Scientist: How does a minibinder grip a surface where greasy side chains lie among amides and charges? That is the problem at this helix-and-strand site on Megamonas carbonic anhydrase.

The target sequence, possibly a single domain, is: MNIIDNILQINNEFTSKIKINSLKKSKYPQKKLAIISCMDTRLIDFLEPALGIHRGDAKIIKTAGNIITNDFNDIIRSLLICIYQFNIKDIIVIGHYDCGMHTTSAESLVDKMLHSGINVNELKKIKKDLKSWISSFSNPKDNIIQSVNNIINNPLIPQNILVHGMIIDPITGKVDILINNYN

The starting binder is: GIEIVGYVVDREHDVTVYLRVRSRGREYLESLIIYKKPGEKINKPLAYDLARNFAIMKVRREEQ

Colleague: It must cover the hydrophobic patch while satisfying its polar neighbours. All structures and binding effects here are computed, not measured. Each candidate mutates the best design so far, the template.

Scientist: Is the N53L variant a weaker or stronger partner for the target?

Colleague: Weaker, the prediction suggests. Asn53, on the binder's helix, hydrogen-bonds to target Asn149 and touches Ile152 and Asn153. Leucine cannot make that bond, but with no reliable placement for this candidate, the cause is uncertain.

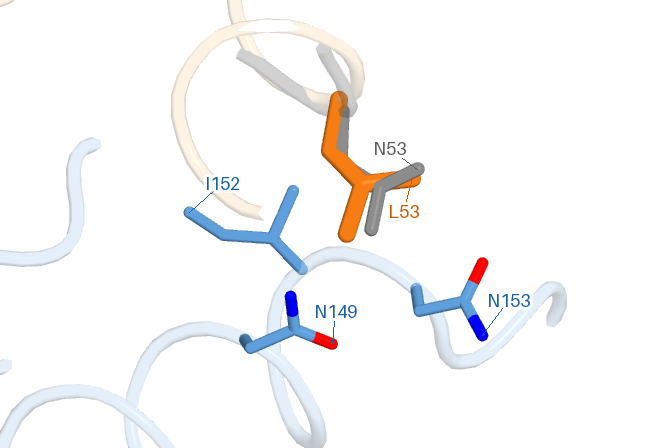
N53L beside target Asn149, Ile152 and Asn153, with the old side chain gray, the new orange and target residues blue. Throughout, dashed lines are the polar contacts of just the one model drawn; the text counts only contacts that most of the models share.

Scientist: Tell me if F54M compromises binding.

Colleague: No, predicted binding is about the same, so the template stays. Phe54, next along the helix, covers target Val148, Ile152, Ile179 and Asn181. Methionine keeps only Ile152 and Asn181, though binder Ile34 gains target Leu178. A long, flexible hydrophobe seems an adequate substitute.

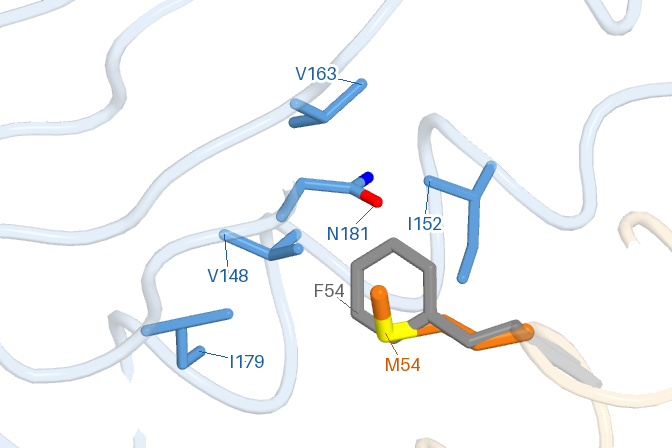
F54M with target Val148, Ile152, Ile179 and Asn181.

Scientist: Does the L50V variant bind more tightly than the template?

Colleague: Yes, as modelled, and it becomes the template. Leu50, on the same helix, touches target Ile145, Val148, Asn149, Ile152 and Ile179; valine retains just Ile145 and Asn149. Those losses don't explain the gain, though a smaller residue may seat the helix more comfortably.

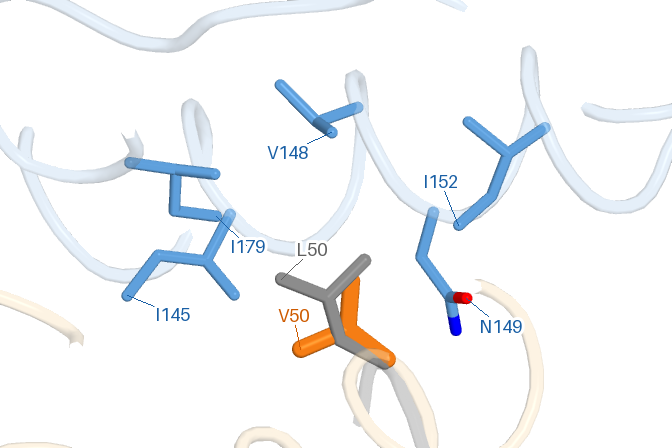
L50V with target Ile145, Val148, Asn149, Ile152 and Ile179.

Scientist: Is F54L a gain-of-affinity mutation?

Colleague: No, it reduces predicted affinity. Of the ring's target partners, leucine keeps only Ile152, probably lacking the reach. The binder also loses Tyr35's backbone hydrogen bond to target Leu178 and Lys37's salt bridge to target Asp176.

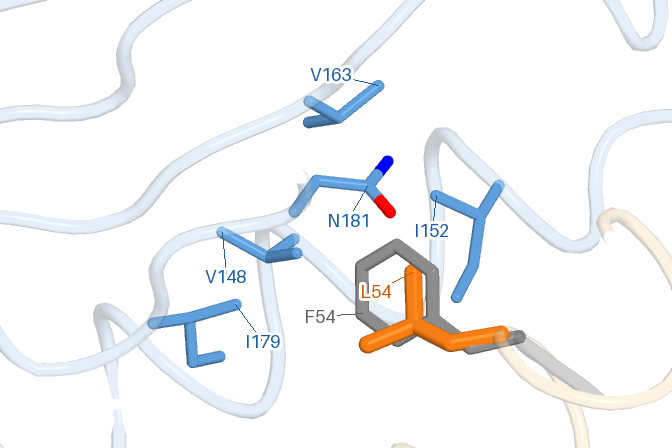
F54L with target Val148, Ile152, Ile179 and Asn181.

Scientist: Does N53Y make a weaker or stronger partner?

Colleague: Much weaker, by prediction. Asparagine's bond to target Asn149 is presumably lost, but the complex is too uncertain to show what tyrosine does instead.

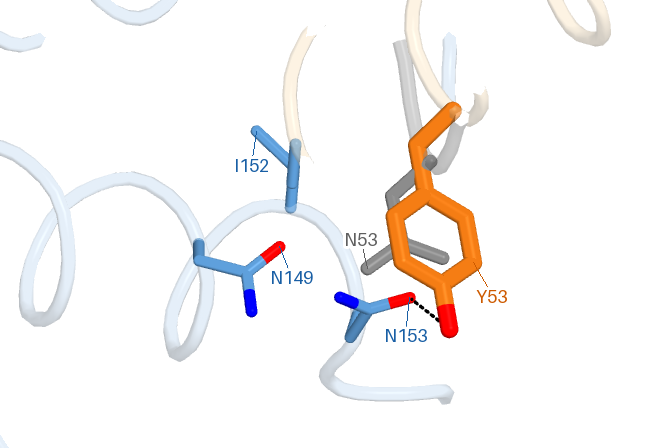
N53Y with target Asn149, Ile152 and Asn153.

Scientist: Tell me if V50T compromises binding.

Colleague: It doesn't; it strengthens predicted binding and is carried forward. Threonine, shaped like valine, still touches target Ile145 and Asn149, while binder Ile34 gains target Ile179. Its hydroxyl may suit the neighbouring amide, although no hydrogen bond appears in this candidate.

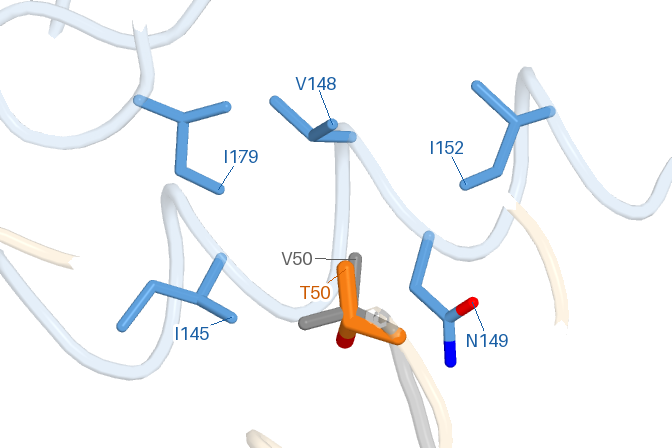
V50T with target Ile145, Asn149 and Ile179.

Scientist: Does the T50D variant bind more tightly?

Colleague: No; computed binding is far weaker, with no dependable binding geometry. Threonine lies against target Ile145 and Asn149, and burying a carboxylate beside that isoleucine would plausibly cost too much lost hydration.

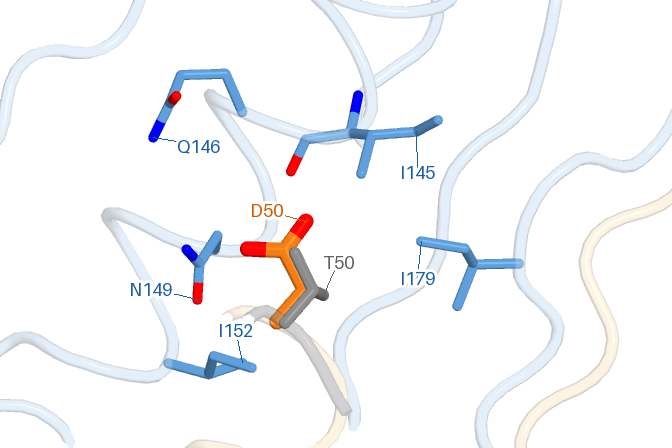
T50D laid onto the earlier design's pose, with target Ile145, Asn149 and Ile179.

Scientist: Do Y35F, E40Q and F54L together gain affinity?

Colleague: No, predicted affinity falls sharply, and the binder's placement is unresolved. The mutations remove the hydroxyl of strand residue Tyr35, which hydrogen-bonds to target Asn183; the charge of loop residue Glu40, which pairs with target Lys141; and the Phe54 ring. F54L is unfavourable alone, but the blame can't be apportioned here.

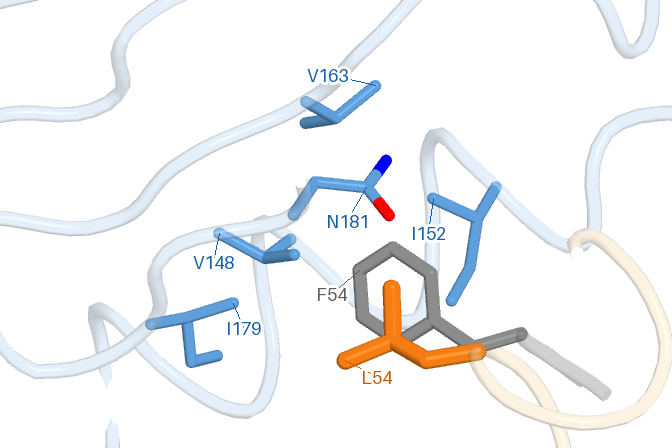
F54L with target Val148, Ile152, Ile179 and Asn181.

Scientist: With I4T, K37R and M57R, is the binder a weaker or stronger partner?

Colleague: Stronger, it appears from the prediction, and all three enter the template. On the helix, Arg57 keeps methionine's contacts with target Ile152 and Gln159 and adds hydrogen bonds to the backbone of Ile152, Pro158 and Ile161. In a binder loop, Lys37 only grazes the target, whereas Arg37 rests against Tyr97 and salt-bridges Asp176, despite the nearby positive Lys141. Strand position 4 makes no consistent contact either way. Both arginines look useful, but neither is tested alone.

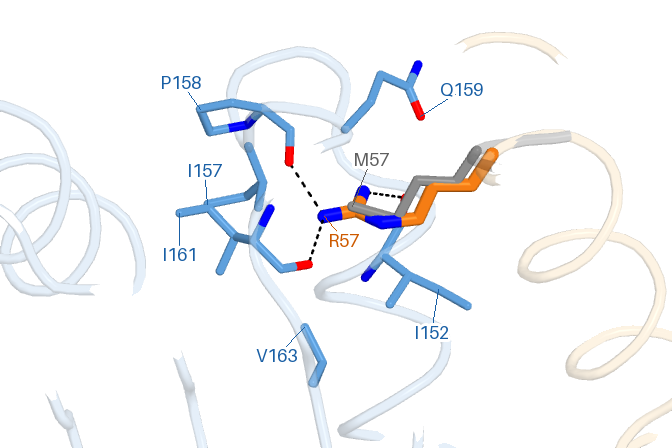
M57R with target Ile152, Pro158, Gln159 and Ile161.

Scientist: Tell me if I34L, Y35P and N53Y compromise binding.

Colleague: Yes, severely, in the prediction. On the binder's strand, Leu34 preserves contact with target Ile145 and Ile179. Pro35, lacking a backbone NH, loses the hydrogen bond to target Leu178, along with the Ile177 and Asn183 contacts. Tyr53 touches target Asn149 without asparagine's hydrogen bond. Disrupted strand pairing is plausible, but N53Y also fares badly alone.

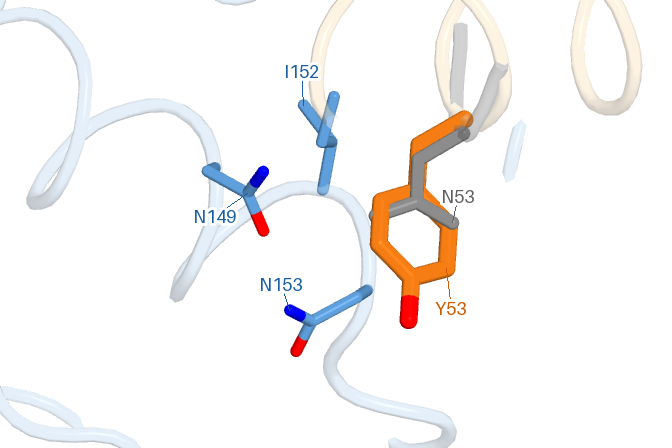
N53Y with target Asn149, Ile152 and Asn153.

Scientist: Does the F54V variant bind more tightly than the template?

Colleague: No; binding is expected to be far weaker. Valine keeps target Ile152 and Asn181 but loses Val148 and Ile179. Methionine keeps the same partners without a penalty, so contacts alone don't explain this. Valine probably fills too little space and suits a helix less well.

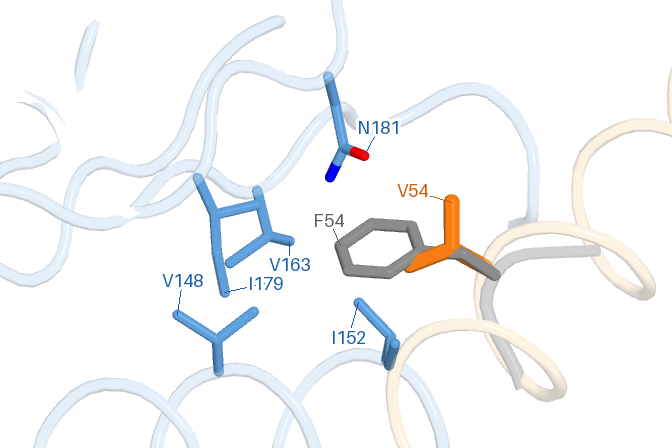
F54V with target Val148, Ile152, Ile179 and Asn181.

Scientist: Is Y35W a gain-of-affinity mutation?

Colleague: No, modelled affinity is essentially unchanged, and Tyr35 stays. Tryptophan gives up the hydrogen bond to target Asn183 but still touches Ile177 and Leu178 and pairs with the latter's backbone. The hydroxyl therefore seems dispensable.

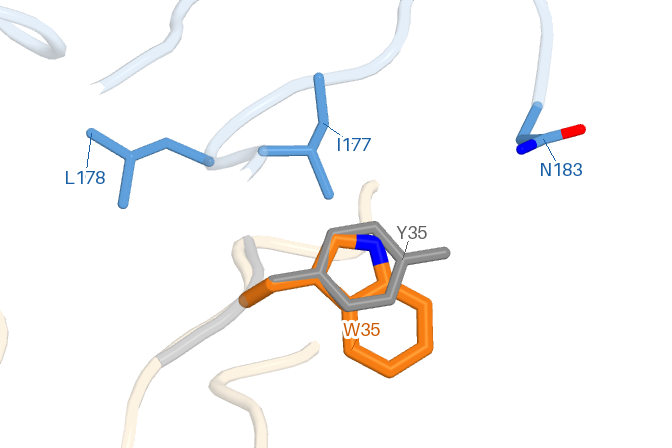
Y35W with target Ile177, Leu178 and Asn183.

Scientist: Is the R57E variant a weaker or stronger partner?

Colleague: Far weaker, computationally. Glutamate touches only target Gln159 and loses arginine's hydrogen bonds. Backbone carbonyls need donors, which a carboxylate cannot supply, and unlike methionine it also abandons target Ile152.

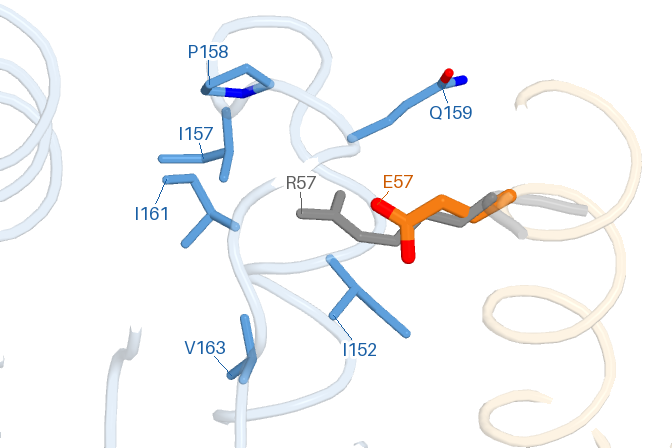
R57E with target Ile152, Pro158, Gln159 and Ile161.

Scientist: Tell me if I42E compromises binding.

Colleague: Yes, predicted binding drops steeply. Ile42, in a binder loop, lies against target Lys141 and Ile145. Glutamate forms a salt bridge with Lys141 but leaves Ile145, and binder Asn43 loses its backbone hydrogen bond to target Asp142. An ion pair apparently cannot replace that hydrophobic cover.

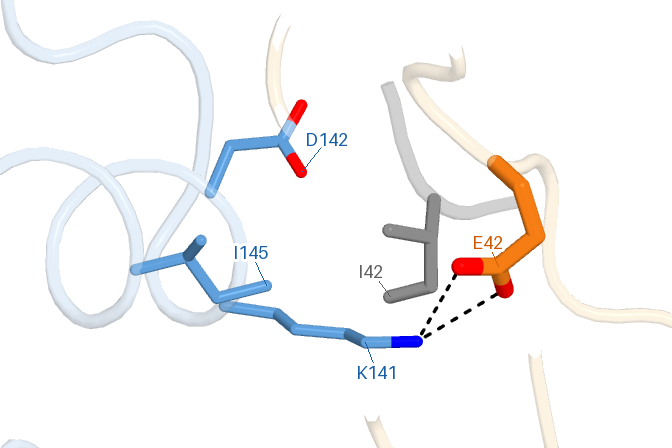
I42E with target Lys141, Asp142 and Ile145.

Scientist: Does the N53W variant bind more tightly than the template?

Colleague: Yes, it is predicted to, and it is adopted. Tryptophan lies against target Ile152 and Asn153, giving up asparagine's bond to Asn149. New hydrogen bonds join binder Thr50 to target Asn149, binder Arg37 to target Tyr97, and binder Arg57 to the backbone of target Ile157. The broad indole may fit particularly well, but contacts don't explain why leucine and tyrosine fare worse, and those candidates use earlier templates.

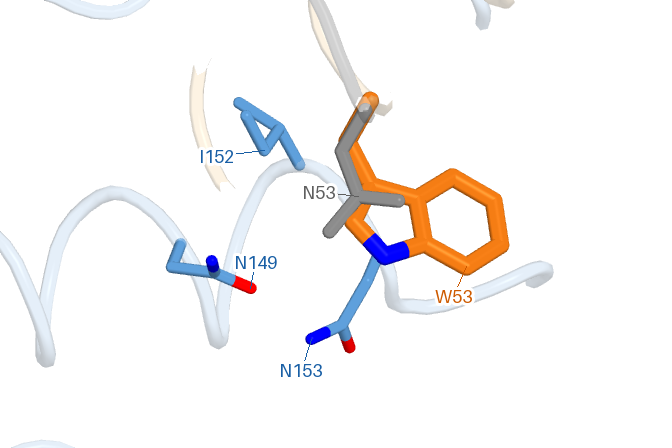
N53W with target Asn149, Ile152 and Asn153.

Scientist: Which design is best overall?

Colleague: That last one, predicted to bind far better than the start, with a confidently modelled interface. It carries I4T, K37R, L50T, N53W and M57R: GIETVGYVVDREHDVTVYLRVRSRGREYLESLIIYKRPGEKINKPLAYDTARWFAIRKVRREEQ

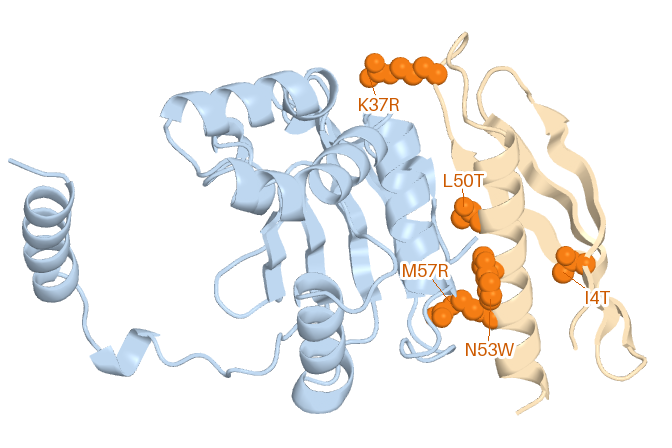
The final complex, with the target pale blue, the binder pale orange and side chains that differ from the start as orange spheres.

Scientist: So what does this target want from a binder?

Colleague: The predictions favor hydrophobic cover over target Ile145, Val148, Ile152 and Ile179, supplied by binder Ile34, Ile42, Leu46 and a large residue at 54, phenylalanine or methionine. They favor small, uncharged threonine at 50, tryptophan at 53, and an aromatic at 35 whose backbone pairs with target Leu178. Arginines at 37 and 57, introduced together, suit target Asp176 and the carbonyls around target Pro158. They disfavor acids at 42, 50 and 57, leucine or valine at 54, leucine or tyrosine at 53, and probably proline at 35.